# Side-chain changes in a minibinder against a flavin reductase component

The binder covers a patch of the target formed by one face of a helix and the loop that follows it. A tryptophan lies at the center of the patch, with small and hydrophobic residues nearby and charged residues toward the edges. The target is the reductase component of 4-hydroxyphenylacetate 3-monooxygenase from Actinomycetes, and the binder is a helical protein of 66 residues. All structures and outcomes here reflect how a computational model sees the interface, and none is a laboratory measurement.

Target sequence: MTSEGDFKLALARLAGGVAVISSRLGSHDHAMTASALCSVSLDPPLVLVCVEIEARFHDAVSESGALGISLLTTAQRAYADWLATPGRPIVGQLDGIAHRRGASGAVLLDGSLATLDCHVVAMHPAGDHSIVVAQVDDIVLADEPGDALVYYRHRFGSLA

Starting binder sequence: NDKVDESDKEVLLFLVKQAAKLGDPSIAAYARKKFEEYSEEQQKEILEFIKENASEESVKFVFENV

Computed backbone of the complex, before any changes:
């Protein structure tokens, strides 16, 4: 039997980039910090993100079918911390965070390394998460990308 | 290492501003909890930074509602 503590410690050693994922449901923008993101396919261009089934984001992305992804720089660490904060309200959570909207209506954060505007093509339950598979409809790359925000051993950092 | 990283100060500043703007004691308590993880000397540096970059009322909401 694998301990939950050992699982978390082991997976924390897999250094990863940090993103904000977003979806607009009705008049409300849902956004949360995510690191469980992966490239899936080049043709068609697919990505996945893993979302807890009980998270309010899960229902929003399922119902809207839209997924925005903003790949964060170290200058955006405060946004990553905020959008991971338990109990934050839906209304007003993006105040003070510069953003624009993709064609899907999803929020895309200004100043990111890259933004991906996507539509959901599948959702697969897997234990306490769903694997959200999305097709990328539009990509914006920063002309001069900053340093990537990295998550390693439960701490935000940078490559060097 | 007795100096506080600029991004640490920015994280706490943003959290203080969000708590005050929302008027939410739970977010204020969370901000204080993160602040308290720093040493006393680091707390002084962080608080000075917050006082310079947030309104007096925002600072009072988070740090004087205990």
């Amino acid at each position: 039997m694998t301990s939950e503590g050992d699982f978390k410690l082991a997976l924390a050693r897999l250094a990863g980039g940090v993103a904000v994922i977003s979806s607009r449901l009705g008049s409300h923008d849902h956004a949360m910090t995510a690191s469980a993101l992966c490239s899936v396919s080049l043709d068609p261009p697919l990505v996945l993100v893993c979302v807890e089934i009980e998270a309010r984001f899960h229902d929003a992305v399922s119902e809207s079918g839209a997924l925005g992804i903003s790949l964060l720089t170290t200058a955006q660490r405060a946004y990553a911390d905020w959008l991971a904060t338990p109990g934050r309200p839906i209304v007003g959570q993006l105040d003070g965070i510069a953003h624009r909207r993709g064609a899907s209506g999803a929020v895309l954060l200004d100043g990111s390394l890259a933004t991906l505007d996507c539509h959901v093509v599948a959702m697969h339950p897997a234990g306490d998460h769903s694997i959200v598979v999305a097709q990328v409809d539009d990509i914006v790359l920063a002309d001069e990308p900053g340093d990537a925000l990295v998550y390693y051993r439960h701490r935000f950092g940078s490559l060097a | 290492n007795d100096k506080v990283d600029e991004s640490d100060k920015e994280v706490l500043l943003f959290l203080v501003k969000q708590a005050a703007k929302l008027g939410d004691p739970s977010i204020a308590a969370y901000a204080r909890k993160k602040f308290e993880e720093y040493s006393e000397e680091q707390q002084k540096e962080i608080l000075e930074f917050i006082k310079e970059n947030a309104s007096e009322e925002s600072v009072k909401f988070v740090f004087e509602n205990v």

Every residue numbered 77 or above in this text belongs to the target, and all others belong to the binder. In the starting design, the binder's first helix supplies most of the contacts. Ser7 and Asp8 make a hydrogen bond and a salt bridge, respectively, with the target's Arg77, while Val11 rests against Arg77, Ala78 and Asp81. Phe14 lies among Ala78, Tyr79, Trp82, Gly96 and Ile97. Leu15, Gln18 and Leu22 gather around Trp82, and Lys21 sits against Asp95. From the second helix, Ile27 also meets Trp82, and Tyr30 covers Thr85 and Pro86.

Each mutant is made from, and compared with, the best design so far, called the parent.

## 1. Gln18Lys + Asp24Asn + Ile50Val

On the model's reading, Gln18Lys + Asp24Asn + Ile50Val is a loss for binding. Lys18 keeps the glutamine's contact with Trp82 and adds hydrogen bonds to the target backbone at Gly92, Gln93 and Asp95. Asn24, in a binder loop, grazes Gly87 and Pro89, and position 50 in the third helix makes no lasting contact as either residue.

The added bonds do not explain the loss. Confining a charged amine against the loop may cost more in lost hydration than the bonds return, but the three changes cannot be separated here. The starting design remains the parent.

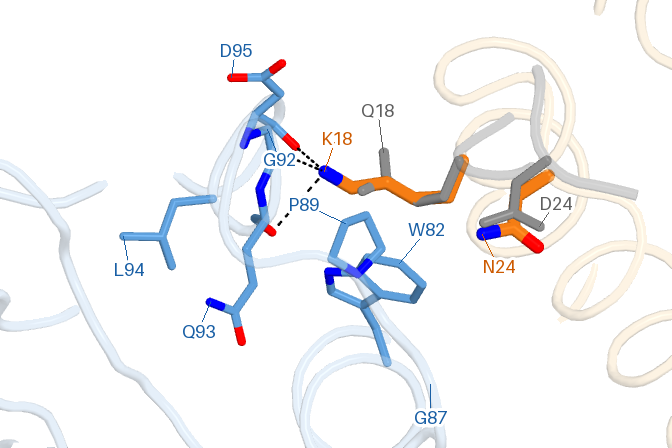
Gln18Lys and Asp24Asn near the target's Trp82, Gly87, Pro89 and Gly92 to Asp95, with old side chains in gray, new ones in orange and target residues in blue. Here and below, any dashes link polar atoms that lie close in one sampled model; the text follows the consensus of the predictions, so the two can differ.

## 2. Lys21Arg

Following Lys21Arg, the complex is predicted to be much more stable. Lys21, in the first helix, only leans on the target's Asp95, whereas Arg21 holds that contact and also donates a hydrogen bond to the Asp95 backbone. The charge is unchanged, so the benefit probably comes from the reach and geometry of the guanidinium group. In this design Gln18 also bonds to the Asp95 backbone. The mutant becomes the parent.

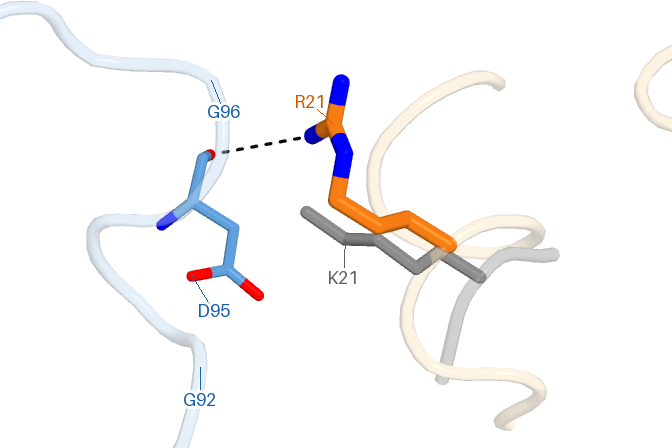
Lys21Arg beside the target's Gly92, Asp95 and Gly96.

## 3. Gln42Lys

Evaluated computationally, Gln42Lys hurts binding. Position 42 lies in the third helix, and neither glutamine nor lysine makes a steady contact with the target, so the interface offers no explanation. An effect on the binder's own fold or overall charge is possible. The change is dropped.

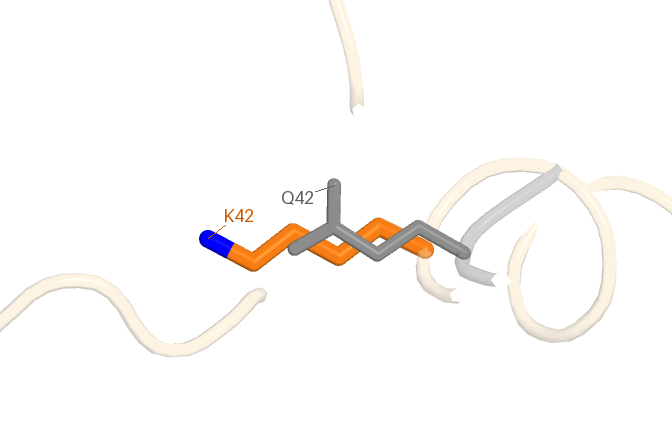
Gln42Lys, with no target residue near enough to be drawn.

## 4. Ser7Met + Val11Thr + Phe14Leu

With Ser7Met + Val11Thr + Phe14Leu in place, predicted binding falls sharply. The model cannot place this mutant on the target with confidence, so only the parent's contacts can guide interpretation.

All three positions are on the first helix and face the target. Methionine lacks the hydroxyl that bonds to Arg77, threonine brings a polar group to the spot where Val11 packs, and leucine has less surface than Phe14 to lay against Tyr79, Trp82 and Ile97. Any of these could contribute, and the parent is retained.

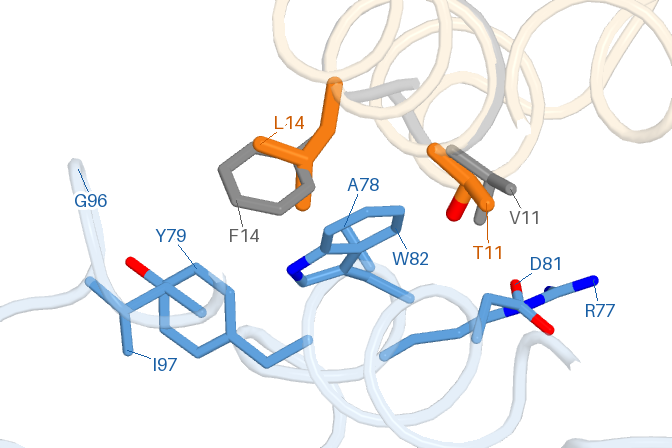
Phe14Leu and Val11Thr with the target's Arg77, Ala78, Tyr79, Asp81, Trp82, Gly96 and Ile97.

## 5. Ser7Asp + Gln18Lys + Arg21Lys

Checked in silico, Ser7Asp + Gln18Lys + Arg21Lys looks like a major downgrade. No reliable binding arrangement emerges. The mutant replaces the serine that bonds to Arg77 and both residues that bond to the Asp95 backbone. Returning to Lys21 reverses the gain of mutant 2 and is probably part of the cause, although the other changes may add to it. None is kept.

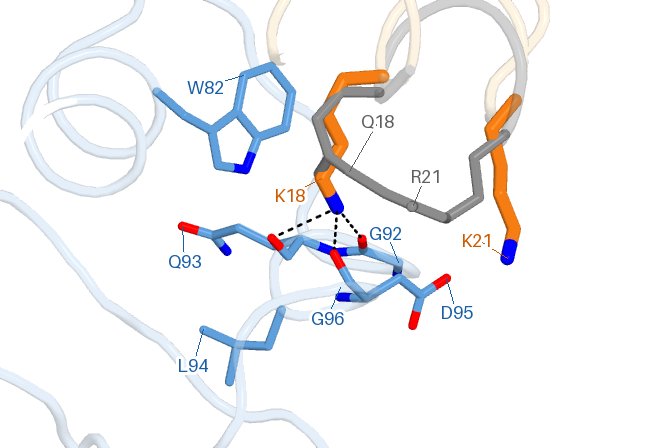
Gln18Lys and Arg21Lys beside the target's Trp82 and the loop from Gly92 to Gly96.

## 6. Ile27Thr

The Ile27Thr mutant's predicted binding roughly parallels the parent's. Threonine is smaller and more polar than isoleucine but is also branched at the beta carbon, and it still reaches the target's Trp82 from the second helix. The binder's Asp24 also settles against Pro89. The full hydrophobic bulk of isoleucine seems unnecessary here. With no clear advantage to the change, the parent stays.

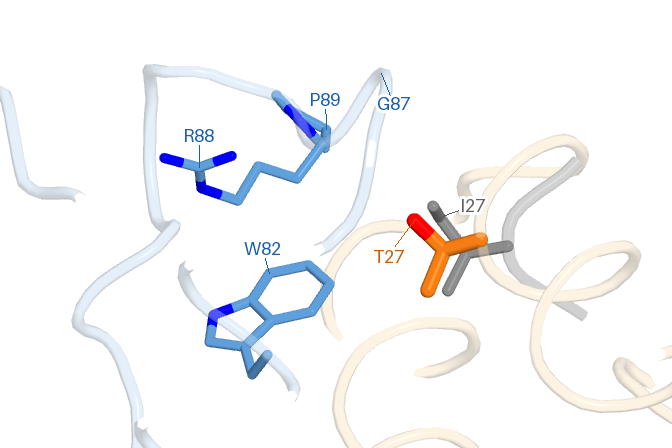
Ile27Thr near the target's Trp82, Gly87, Arg88 and Pro89.

## 7. Asp5Thr + Phe14Met + Gln18Arg

As modelled, Asp5Thr + Phe14Met + Gln18Arg is a heavy loss for binding. The mutant's position on the target is uncertain. In the parent, Asp5 only brushes Arg77 from a loop, while Phe14 and Gln18 both lie against Trp82. Trading a rigid ring for a flexible chain, and a neutral amide for a larger cation, plausibly disturbs the center of the interface. The share of each change is unknown, and all are discarded.

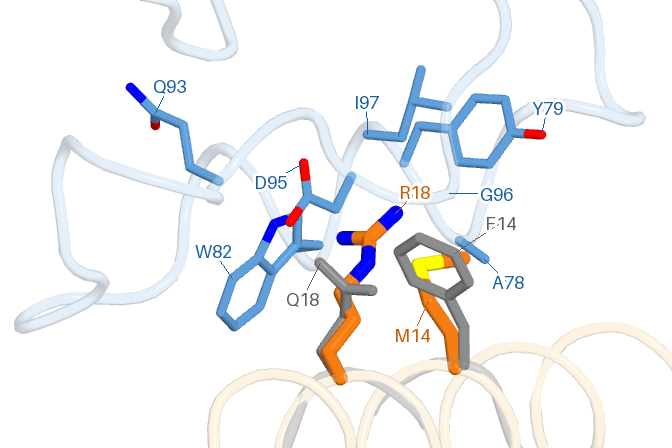
Phe14Met and Gln18Arg, with the mutant laid onto the parent's pose, near the target's Ala78, Tyr79, Trp82, Gln93 and Asp95 to Ile97.

## 8. Ser7Asp + Ile27Leu + Glu37Asp

After Ser7Asp + Ile27Leu + Glu37Asp, the modelled complex is far less stable. Asp7 touches the target's Arg77 but loses the serine's hydrogen bond and forms no salt bridge, despite the opposite charges. Leu27 still meets Trp82, and position 37 in the second helix remains out of contact.

The missing bond is the most visible difference, though it may not account for so large a loss. Leucine's different branching or aspartate's poor fit to helices could also matter. The parent is unchanged.

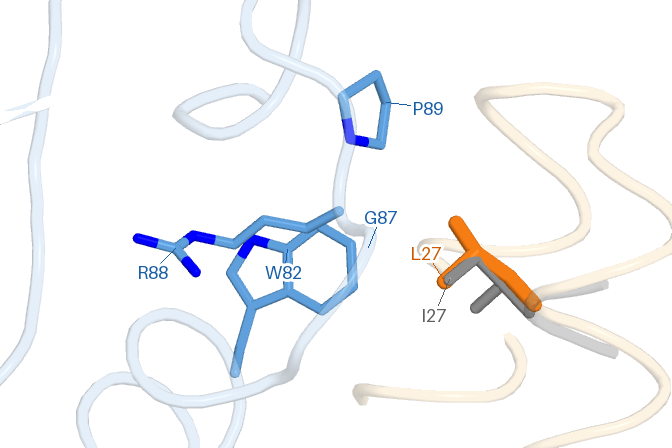
Ile27Leu near the target's Trp82, Gly87, Arg88 and Pro89.

## 9. Ser7Thr + Gln18Gly + Arg21Ser

When binding is computed for Ser7Thr + Gln18Gly + Arg21Ser, the combination hurts it severely. The model finds no dependable placement for the binder. Threonine preserves a hydroxyl at position 7, but Gly18 has no side chain to offer Trp82 or Asp95, and Ser21 is probably too short to reach the Asp95 backbone. Glycine may also loosen the first helix. The mutant is set aside.

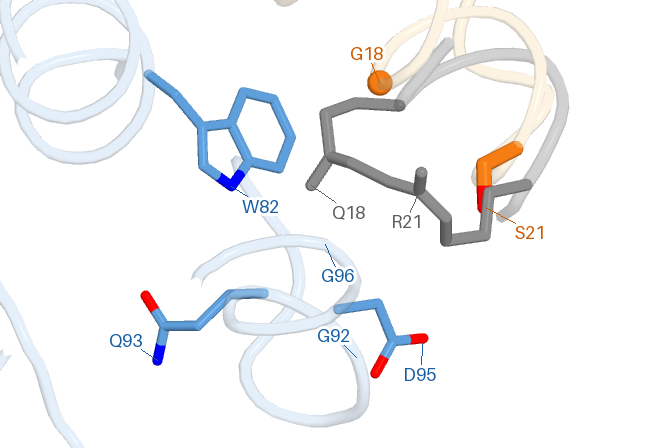
Gln18Gly and Arg21Ser facing the target's Trp82, Gly92, Gln93, Asp95 and Gly96.

## 10. Phe14Met + Asp24His + Tyr30Met

With Phe14Met + Asp24His + Tyr30Met, expected binding drops steeply. Met14 still contacts Ala78, Tyr79, Trp82 and Ile97 but no longer Gly96. His24 skims Pro89 as the aspartate does, and Met30 keeps the tyrosine's contact with Thr85.

These small differences say little about the size of the loss. One possibility is that methionines reach the same neighbors without the broad, rigid surfaces of the two aromatic rings they replace. The parent carries on.

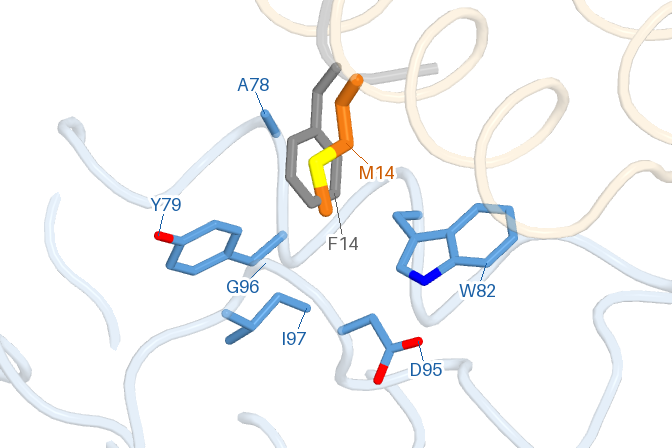
Phe14Met among the target's Ala78, Tyr79, Trp82, Asp95, Gly96 and Ile97.

## 11. Leu15Phe + Ser26Glu + Ile27Thr

In silico, Leu15Phe + Ser26Glu + Ile27Thr looks like an upgrade. Leu15 touches only Trp82, whereas Phe15 spreads across the target's Asp81, Trp82 and Thr85. Glu26, in the second helix, makes no steady contact. Thr27 stays on Trp82, and Asp24 again rests on Pro89.

Ile27Thr alone is about neutral in mutant 6, so the wider coverage by Phe15 is a reasonable explanation, but no mutant isolates it. All three changes pass into the new parent.

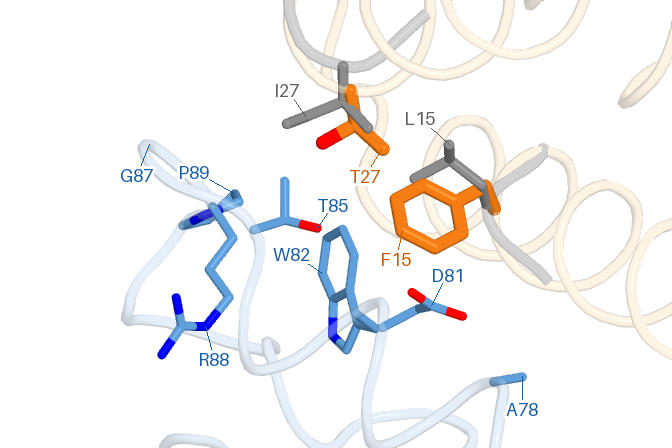
Leu15Phe and Ile27Thr around the target's Trp82, with Ala78, Asp81, Thr85 and Gly87 to Pro89.

## 12. Gln18Lys

The Gln18Lys mutant is predicted to underperform the parent in binding. Gln18 lies on Trp82 and bonds to the Asp95 backbone. Lys18 retains both interactions and adds bonds to the backbone of Gly92 and Gln93. At the same time, the binder's Arg21 gives up its backbone bond to Asp95 and forms a salt bridge with that residue instead.

This displacement may contribute, but it cannot explain mutant 1, which lacks Arg21. The cost of dehydrating a charge at position 18 would fit both results. Gln18 is kept.

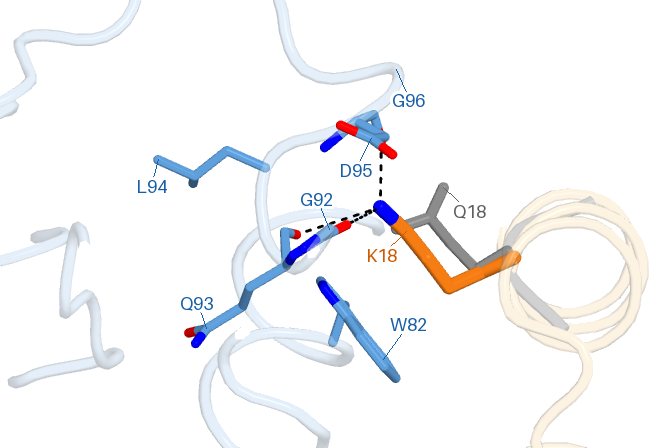
Gln18Lys between the target's Trp82 and the loop from Gly92 to Gly96.

## 13. Glu10Gln

By the model's account, Glu10Gln is a non-event for binding. Both side chains make only glancing contact with the target's Ala78 from the first helix. The negative charge has no partner on the target, which probably explains why removing it matters so little. The parent keeps Glu10.

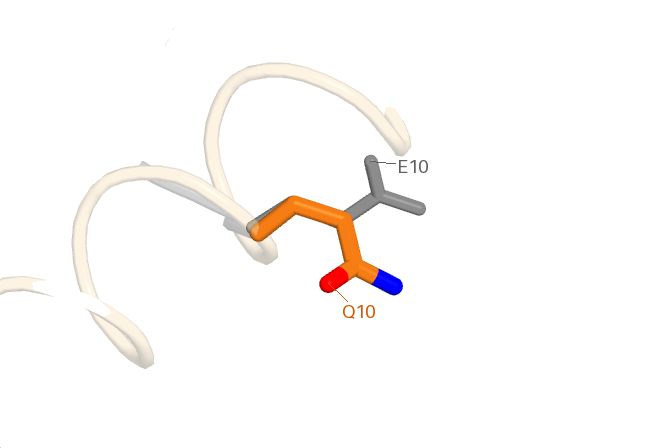
Glu10Gln, with no target residue within drawing range.

## 14. Phe14Val

Following Phe14Val, the computed complex is much less stable. Val14 still touches the target's Ala78, Tyr79 and Trp82 but falls short of Ile97. The short side chain probably leaves this hydrophobic hollow underfilled, and valine is also a weak helix former. This single change shows the importance of position 14 directly, and agrees with the losses in the combinations containing Leu14 or Met14. Phe14 stays.

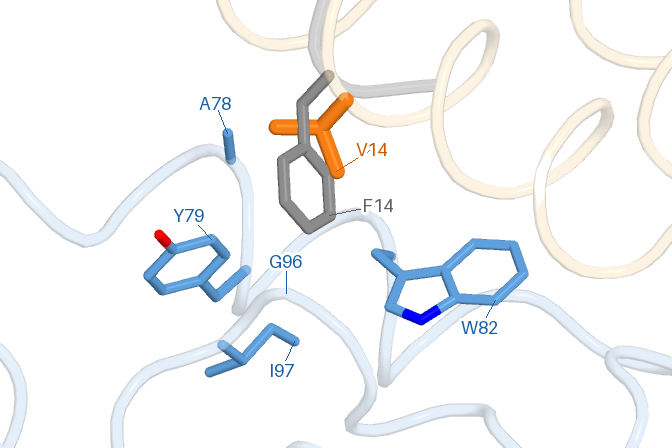
Phe14Val among the target's Ala78, Tyr79, Trp82, Gly96 and Ile97.

## 15. Leu12Ile + Glu52Lys + Glu64Gly

Evaluated in the model, Leu12Ile + Glu52Lys + Glu64Gly helps binding. The positions lie in the first helix, the third helix and a loop near the C terminus, and none makes steady contact with the target before or after the change. Elsewhere, the binder's Tyr30 gains a hydrogen bond to the backbone of the target's Pro86.

A small shift in helix packing or the reduced negative charge could be responsible, but the contacts do not establish a cause. This mutant becomes the parent.

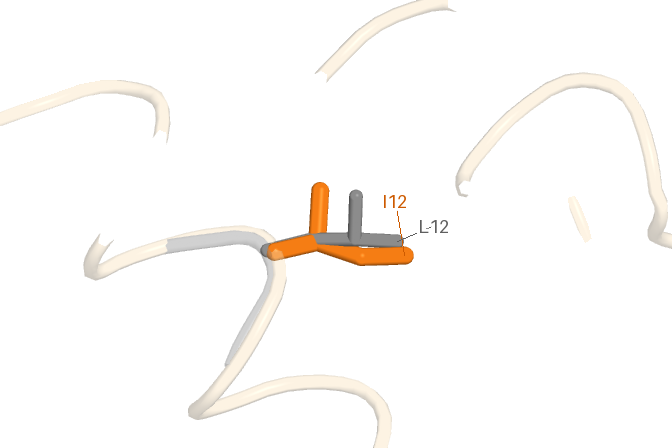
Leu12Ile, with no target residue close enough to appear.

## 16. Arg21Gln + Glu26Gln + Lys34Arg

With Arg21Gln + Glu26Gln + Lys34Arg in place, predicted binding falls. Gln21 still lies against Asp95 but makes no bond to its backbone, and Gln18 loses its own bond there too. Position 26 stays at the fringe of Pro86 and Gly87. In the second helix, Arg34 turns the lysine's faint contact with Asp81 into a salt bridge, but also brings its positive charge close to the target's Arg77.

The lost backbone bonds and the likely repulsion appear to outweigh the new salt bridge. The changes are not adopted.

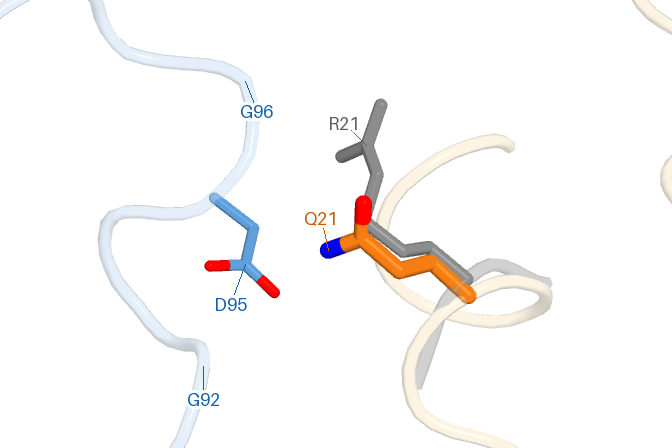
Arg21Gln beside the target's Gly92, Asp95 and Gly96.

## 17. Gln18Ala

Checked computationally, Gln18Ala looks like a downgrade. Alanine still touches the target's Trp82 but cannot bond to the Asp95 backbone. Together with the lysine result, this suggests that position 18 is best served by a side chain that reaches the loop and donates a hydrogen bond without carrying a charge. The parent is retained.

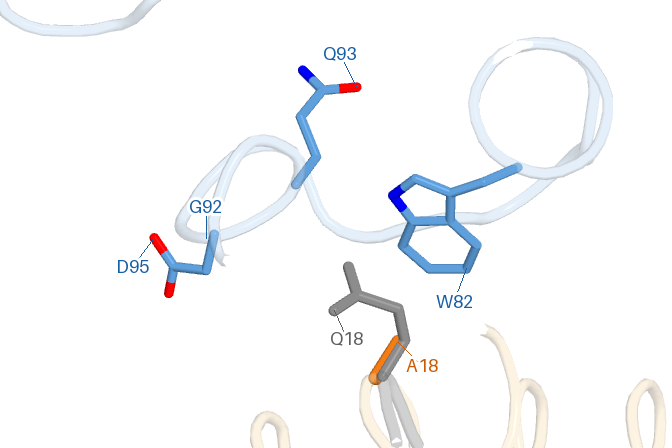
Gln18Ala near the target's Trp82, Gly92, Gln93 and Asp95.

## The final design

The best design is mutant 15, which carries Leu12Ile + Leu15Phe + Lys21Arg + Ser26Glu + Ile27Thr + Glu52Lys + Glu64Gly. It is predicted to bind far better than the starting design, and its interface is modelled with confidence.

Final binder sequence: NDKVDESDKEVILFFVKQAARLGDPETAAYARKKFEEYSEEQQKEILEFIKKNASEESVKFVFGNV

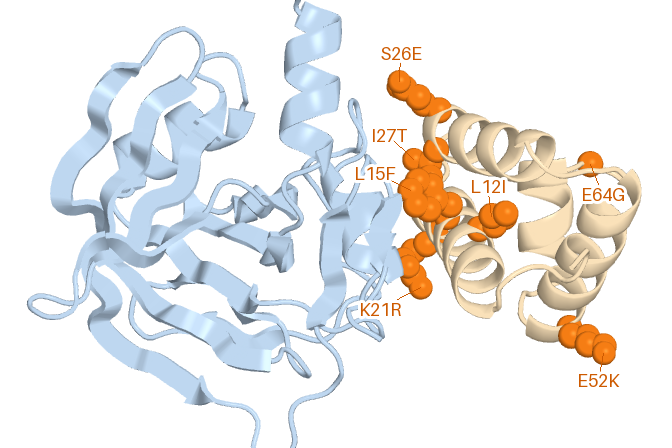
The whole final complex, with the target in pale blue, the binder in pale orange and the side chains that differ from the start as orange spheres.

## What the target wants from a binder

The predictions favor a helix that covers the target's Trp82 and attaches to the backbone of the neighboring loop. Binder position 14 needs a large aromatic side chain that reaches Ile97, and every design without Phe14 fares much worse. Phe15 and Leu22 extend the hydrophobic cover, although the benefit of Phe15 is inferred from a combined change. Position 27 accepts either isoleucine or threonine.

At the loop, the predictions favor Arg21 and a neutral Gln18, both bonded to the Asp95 backbone. At the other end of the site, Ser7, Asp8 and Val11 engage Arg77, while Tyr30 holds Thr85 and Pro86 from the second helix. These four are worth preserving on the strength of their contacts, though none is changed alone.

The modelled results argue against shrinking position 14, placing lysine or alanine at 18, and replacing Arg21. Arginine at 34 also deserves caution because it approaches Arg77. Extra hydrogen bonds or salt bridges do not guarantee a predicted gain, and changes away from the interface can shift the outcome in either direction.